The target is a glycosyltransferase 2-like domain-containing protein.

Target sequence: MPVISVIVPVYNVEKYLERCLDSIINQTLKNVEIICVNDGSTDNSINILKEYSSQIIIVNKENGGLSDARNKGLDYASAPYIAFVDSDDWIEETAFEEAYSAIEKYKTDFVCFGSQKVYEDGKTEI

Starting minibinder: RRLVLHLEIAARLREESTDPNATGRVTPRFDDRGTLTLTFGDVVVSFDMNDDDDGVVPYFLIRV

Structure prediction before any mutation:
Amino acid sequence: MPVISVIVPVYNVEKYLERCLDSIINQTLKNVEIICVNDGSTDNSINILKEYSSQIIIVNKENGGLSDARNKGLDYASAPYIAFVDSDDWIEETAFEEAYSAIEKYKTDFVCFGSQKVYEDGKTEI
Amino acid sequence: RRLVLHLEIAARLREESTDPNATGRVTPRFDDRGTLTLTFGDVVVSFDMNDDDDGVVPYFLIRV
């Protein structure tokens, strides 16, 4: 039974979609259902989604925009926890485990985390 | 690699509700401007999910 339902809106992201999906699949927290909402893509995105069909749930809809796609994905979510990841982004391998641990430790109903780029010389910029 | 977690907002919506009859789930919803709203009883919290400020993209985990 999944712990987290991850909603990924997809619209014409053939260049980035694989990196996004791989980052979710490779999370250290393993009980994740991945709900990809294809918002009427016209590029190769749908074929990429089909390559992942054994690991994700594919929801196809007519183009309606990012919010509509995210709301559609919420209709399919079955897990007690919800996350949203944009298909042109990727997430650090421990992101879900750390977020889940924070909610459980502090007994909150949500957490919001930012990301940070780390330069090769050790400098940090947000 | 250093990952800095910036905990901007964390709330116990269920504990903050003053409606003694509020039960069920936290309800997430996006409006057409990209605002995410989390609702439980009389408690509402909203976030702008747009990716328009220099490429820093927040991520959320929501206990429904």
């Amino acid at each position: 039974m999944p712990v987290i339902s991850v909603i990924v809106p997809v619209y014409n992201v053939e260049k980035y979609l694989e990196r996004c999906l791989d980052s979710i699949i490779n999370q250290t927290l393993k009980n994740v259902e991945i709900i990809c909402v294809n918002d009427g893509s016209t590029d190769n995105s749908i074929n990429i989604l089909k390559e992942y069909s054994s690991q994700i749930i594919i929801v196809n809809k007519e183009n309606g925009g990012l919010s509509d796609a995210r709301n559609k994905g919420l209709d399919y979510a079955s897990a007690p926890y919800i996350a949203f990841v944009d298909s042109d982004d990727w997430i650090e391998e421990t992101a879900f485990e750390e977020a889940y641990s924070a909610i459980e430790k502090y007994k909150t109903d949500f957490v919001c985390f930012g990301s940070q780029k780390v330069y090769e010389d050790g400098k940090t910029e947000i | 690699r250093r990952l800095v977690l910036h905990l901007e907002i964390a709330a116990r919506l269920r504990e903050e509700s003053t409606d003694p009859n509020a039960t069920g789930r936290v309800t997430p919803r996006f409006d057409d401007r990209g605002t995410l709203t989390l609702t439980f009883g009389d408690v509402v919290v909203s976030f702008d999910m747009n990716d328009d400020d220099d490429g820093v993209v927040p991520y959320f985990l929501i206990r429904v």

All structures and effects on binding here are predictions, not measurements, and they may be mistaken.

The first variant, Leu3Arg/Ile9Tyr, ranks better than the starting design. Leu3, on the binder's first strand, only grazes the target, whereas arginine forms a salt bridge with target Asp89, hydrogen-bonds to the Trp90 backbone and lies against Trp90, Gln116 and Lys117. Binder position 9 trades contact with target Phe110 for packing and backbone pairing with Cys112. A positive charge beside an acidic loop is a plausible benefit, though this variant cannot separate the mutations. Both are kept in the template, the best design so far, on which the next variant is built and against which it is ranked.

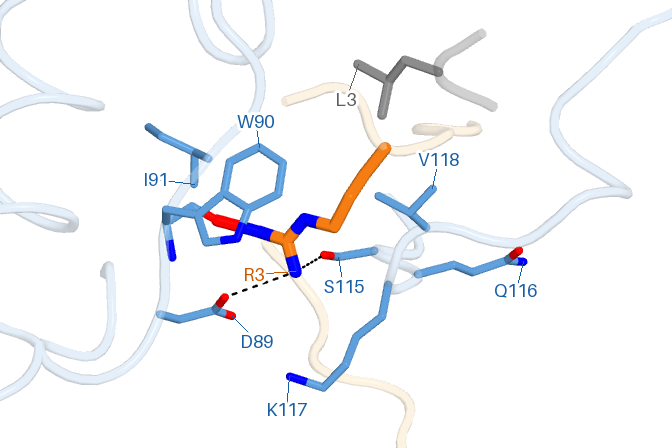
Leu3Arg, with the old side chain in gray laid onto the new pose, the new one in orange, and target residues including Asp89, Trp90 and Lys117 in blue. The close-ups each come from a single predicted structure, whose polar contacts are dashed; some don't hold up in repeat predictions, and the text doesn't count them.

Arg3Met/Leu61Phe ranks worse than the template. Methionine still touches target Trp90 but gives up arginine's salt bridge and hydrogen bonds. On the binder's fifth strand, Phe61 keeps leucine's place among target Ile4, Tyr81, Ala99, Tyr100 and Ile103, and also packs against Phe96 and Val111. The lost polar contacts may outweigh this extra packing, or the ring may crowd the pocket.

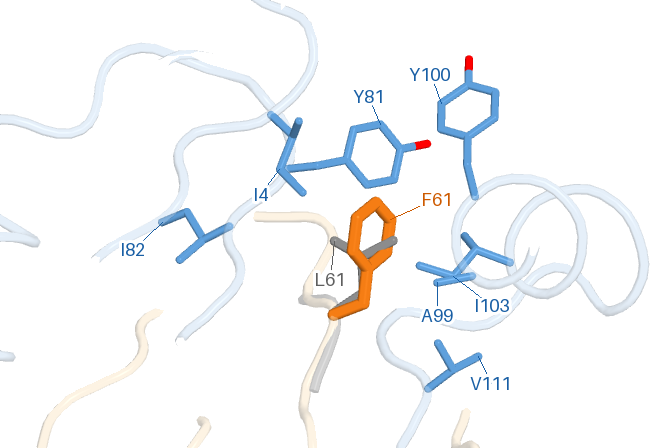
Leu61Phe among target Ile4, Tyr81, Ala99, Tyr100, Ile103 and Val111.

With Ala11Thr/Arg63Ser, the design also ranks worse. Thr11, at the end of the binder's first strand, retains backbone pairing but no longer packs against target Phe110. Ser63, on the fifth strand, loses arginine's salt bridge to target Asp109 and its hydrogen bond to the Thr108 backbone, as expected of a short, neutral side chain. Binder Arg3 loses its polar contacts too, so the cost cannot be assigned to one site.

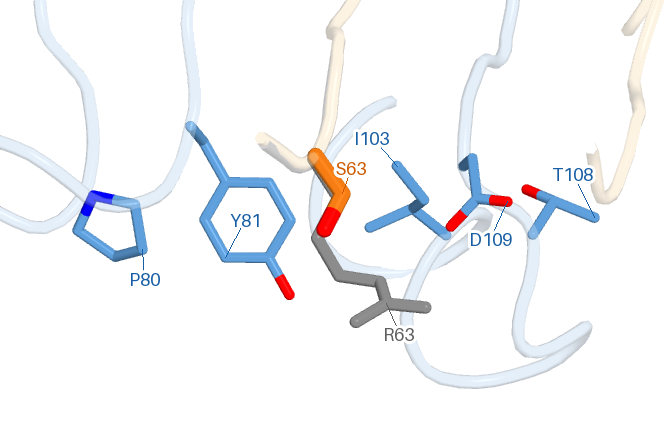
Arg63Ser beside target Tyr81, Ile103, Thr108 and Asp109.

Tyr9Ile/Val57Asn ranks about the same, and the template is unchanged. The restored isoleucine packs against target Phe110 while keeping the backbone bond to Cys112, so that bond does not require tyrosine. On the fifth strand, Asn57 hydrogen-bonds to target Asp89, which valine hardly reaches. Either both mutations matter little or their effects cancel.

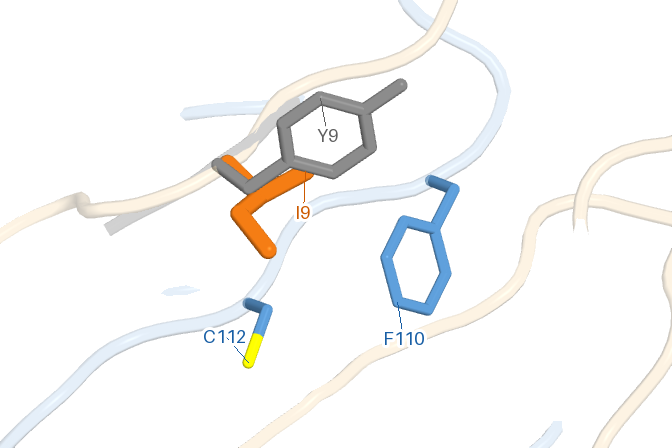
Tyr9Ile with target Phe110 and Cys112.

Phe47Leu/Leu61Asp ranks far worse. Leu47, on the binder's fourth strand, still contacts target Phe110. Asp61, however, loses the hydrophobic pocket around target Ile4, Tyr81 and Tyr100, along with the backbone bond to Val111, and nearby binder Tyr59 loses its pairing with target Phe113. Burying a carboxylate is costly, so Asp61 is the likelier cause, although it is not tested alone.

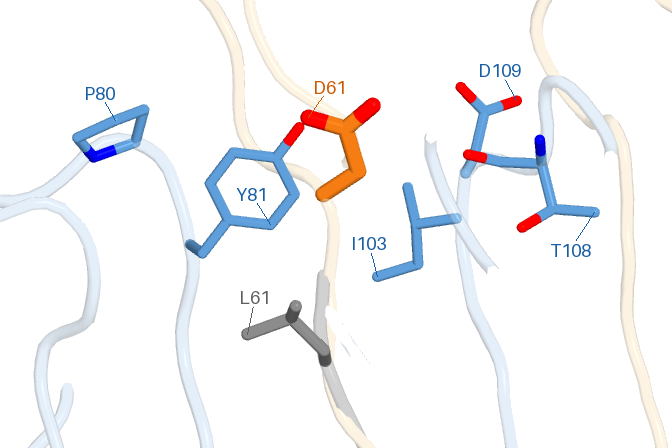
Leu61Asp, with the old binder laid onto the new pose, near target Pro80, Tyr81, Ile103 and Asp109.

The Leu7Phe/Ala11Ser variant ranks worse. On the first strand, Leu7 touches target Val111 and Phe113, but the larger phenylalanine keeps only Val111. Ser11 loses alanine's packing and backbone bond with target Phe110, and binder Arg3 loses contact with target Trp90. Either the added bulk or the added polarity could disturb how this strand lies along the target.

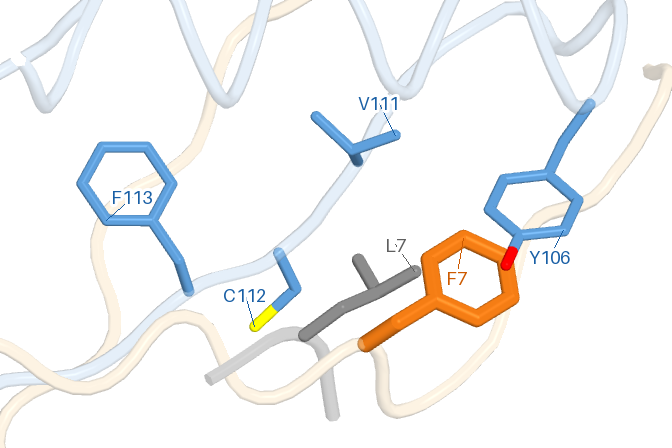
Leu7Phe next to target Tyr106, Val111 and Phe113.

Leu7Gly/Arg14Tyr likewise ranks worse. Glycine has no side chain to cover target Val111 and Phe113, and its flexibility generally suits strands poorly. In the following binder loop, Tyr14 gains a hydrogen bond to the backbone of target Lys107 but gives up the salt bridge to Asp109. Binder Arg3 also loses its salt bridge, and any of these losses could contribute.

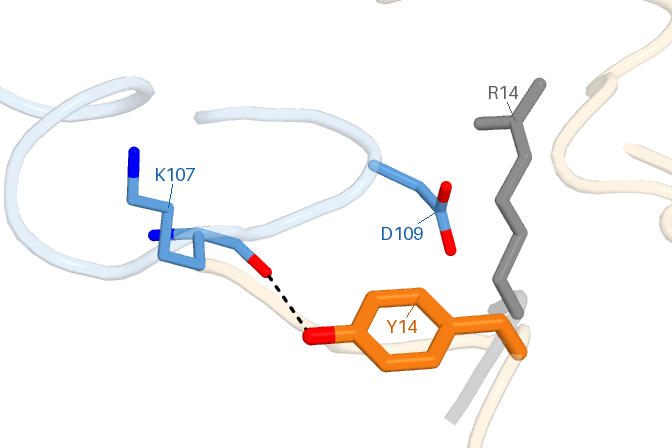
Arg14Tyr with target Lys107 and Asp109.

Glu8Met/Val45Tyr ranks better and becomes the template. Met8 preserves the first strand's backbone bond to target Cys112 and extends its packing from Gly114 to Phe113. On the fourth strand, Tyr45 reaches target Phe110, where valine makes no consistent contact. Both mutations put more nonpolar surface against aromatic target residues, which may explain the gain, but their separate shares are unknown.

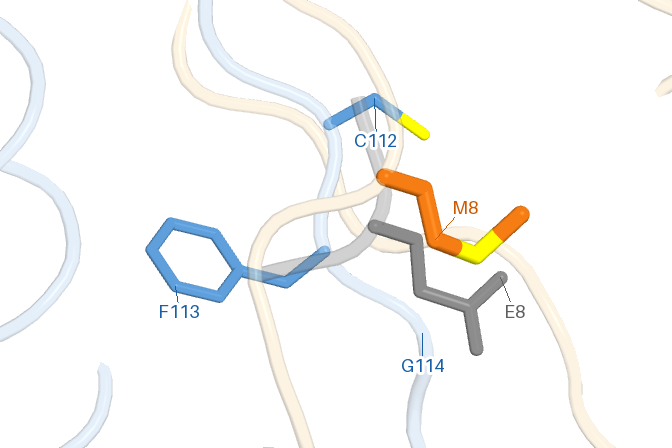
Glu8Met alongside target Cys112, Phe113 and Gly114.

On its own, Tyr59Leu ranks better again and is carried forward. At this fifth-strand position, both residues pack against target Ala95 and Phe96 and pair with the Phe113 backbone, so the local contacts do not explain the improvement. Leucine may fit this hydrophobic spot more comfortably, being smaller and having no hydroxyl to accommodate.

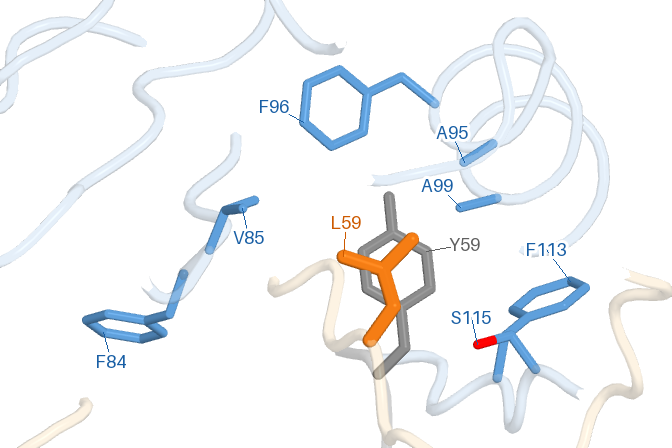
Tyr59Leu amid target Phe84, Ala95, Phe96, Ala99 and Phe113.

Arg12Met ranks far worse than this new template. From the loop after the binder's first strand, Arg12 hydrogen-bonds to the backbone of target Tyr106 and Lys107, at the end of a helix. Methionine rests against target Lys107 and Thr108, but its side chain cannot donate these bonds. Arginine probably caps the exposed carbonyls of the helix, a role that packing cannot fill.

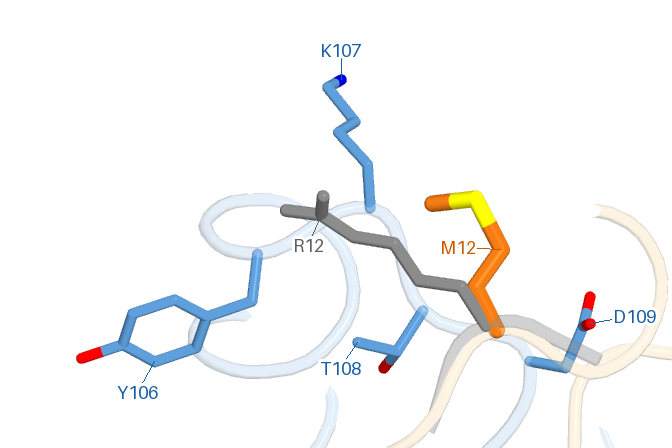
Arg12Met near target Tyr106, Lys107 and Thr108.

The reversion Arg3Leu ranks worse. Leucine keeps the packing against target Trp90, Glu92, Ser115 and Lys117, and its backbone still bonds to Glu92. What disappears is the salt bridge to target Asp89 and the hydrogen bond to the Trp90 backbone. This variant isolates position 3 and suggests that arginine's advantage lies in its charged tip.

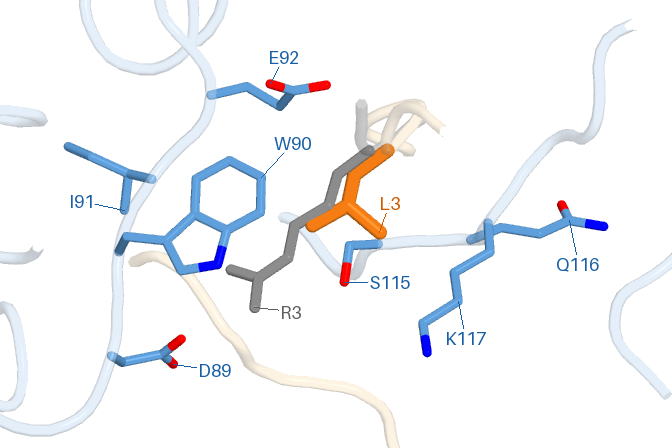
Arg3Leu beside target Asp89, Trp90, Glu92, Ser115 and Lys117.

With Pro28Phe, the design ranks far worse. On the second strand, phenylalanine keeps proline's contact with target Leu74 and adds Ile82, which does not account for the drop. Elsewhere, the binder's N-terminus changes its backbone pairing, and Arg3 loses its bonds to target Asp89 and Trp90. The large ring, or the loss of proline's rigid backbone, may alter how the whole binder sits.

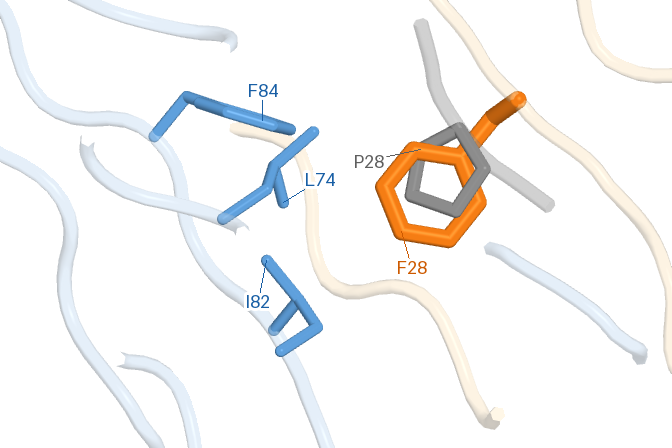
Pro28Phe with target Leu74, Ile82 and Phe84.

Leu38Tyr/Ile62Glu also ranks far worse. In the template, Leu38 on the third strand touches target Phe110, while Ile62 on the fifth pairs with target Ile82 and packs against Phe84. The variant cannot be placed reliably on the target, so its contacts are unknown. A charge and a bulky polar ring in this hydrophobic region could disrupt the interface, the binder's fold or both.

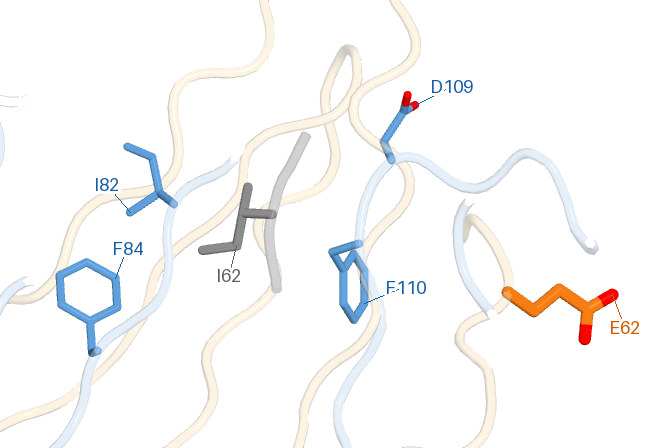
Ile62Glu, with the variant laid onto the template's pose, near target Ile82, Phe84, Asp109 and Phe110.

Leu38Ile/Phe60Ile ranks about level with the template and is not kept. Ile38 maintains the contact with target Phe110, while Ile60, on the fifth strand, loses Phe110 but retains Cys112. Several other binder residues cover target Phe110, which may be why these hydrophobic replacements are tolerated.

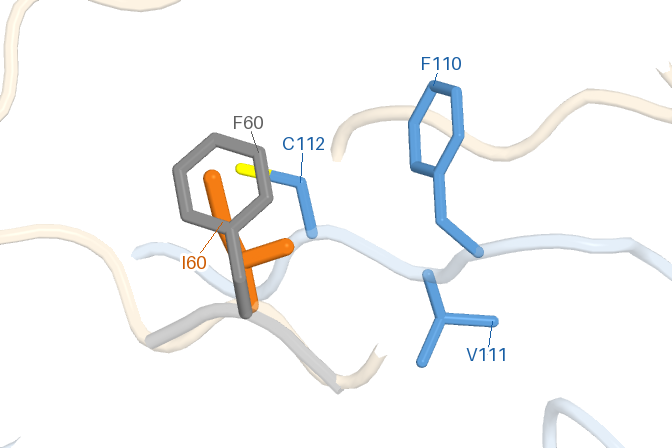
Phe60Ile next to target Phe110, Val111 and Cys112.

The Arg12Ile/Phe47Ile variant ranks far worse. Ile47 still touches target Phe110 and Ile12 still touches target Thr108, but the hydrogen bonds to the backbone of Tyr106 and Lys107 are gone. The resemblance to Arg12Met points to the lost helix cap. A cost at binder position 47 remains possible, since it is never mutated alone.

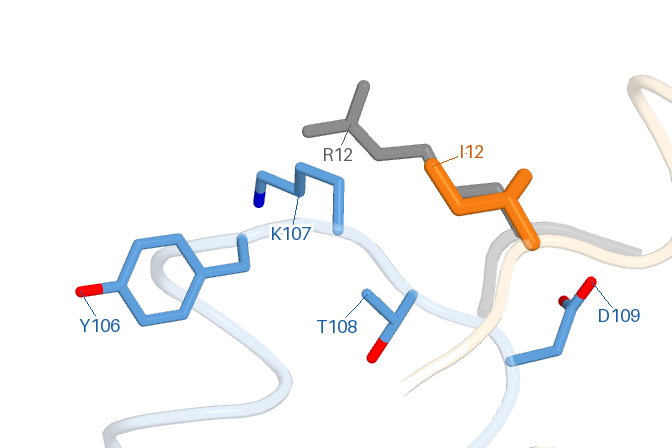
Arg12Ile beside target Tyr106, Lys107, Thr108 and Asp109.

Pro58Tyr leaves the ranking essentially unchanged and is not adopted. Proline, on the fifth strand, only brushes the target, whereas tyrosine lies against target Cys112 and Gly114. The added contact may be too shallow to matter.

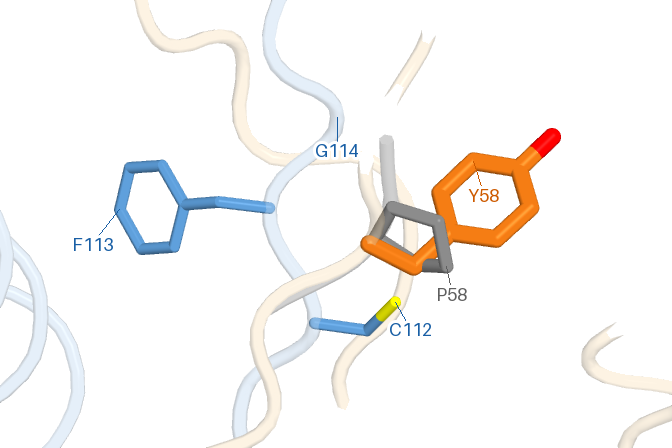
Pro58Tyr with target Cys112, Phe113 and Gly114.

The best design overall carries Leu3Arg/Glu8Met/Ile9Tyr/Val45Tyr/Tyr59Leu. It ranks far better than the start, and its interface is predicted with confidence.

Final sequence: RRRVLHLMYAARLREESTDPNATGRVTPRFDDRGTLTLTFGDVVYSFDMNDDDDGVVPLFLIRV

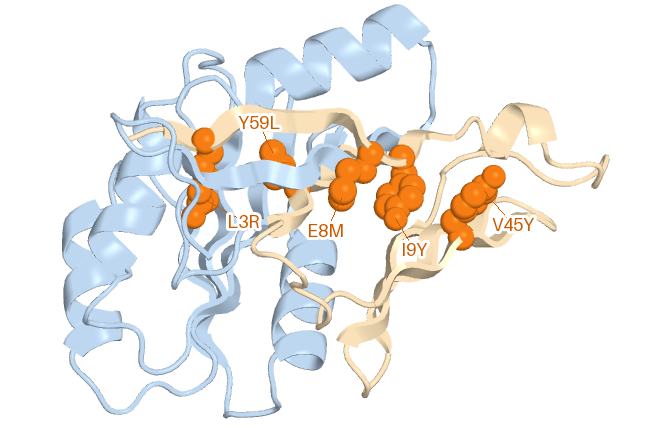
The final complex, with the target in pale blue, the binder in pale orange and the side chains that differ from the start as orange spheres.

The predictions favor a binder whose first and fifth strands pair with the target backbone along Asp109 to Val118, with its C-terminal end also pairing with target Pro80 and Ile82. Arginines supply the main polar side-chain contacts. Single mutations support binder Arg12 at the backbone of target Tyr106 and Lys107, and binder Arg3 at target Asp89 and Trp90. Binder Arg14 and Arg63, which form salt bridges with target Asp109, also appear worth keeping, though that evidence comes from paired mutations.

Between these sites, the predictions favor hydrophobic side chains of fitting size. Leucine is preferred to tyrosine at binder position 59, against target Ala95 and Phe96. Paired mutations also support binder Leu61 in the pocket by target Tyr81 and Tyr100, binder Leu7 over target Val111 and Phe113, a small alanine at binder position 11, and the binder's Met8 and Tyr45 together.

The changes to avoid are nonpolar replacements for binder Arg3 or Arg12, phenylalanine in place of Pro28 and, most likely, acidic residues at positions 61 and 62. A larger side chain that touches more of the target does not necessarily improve predicted binding.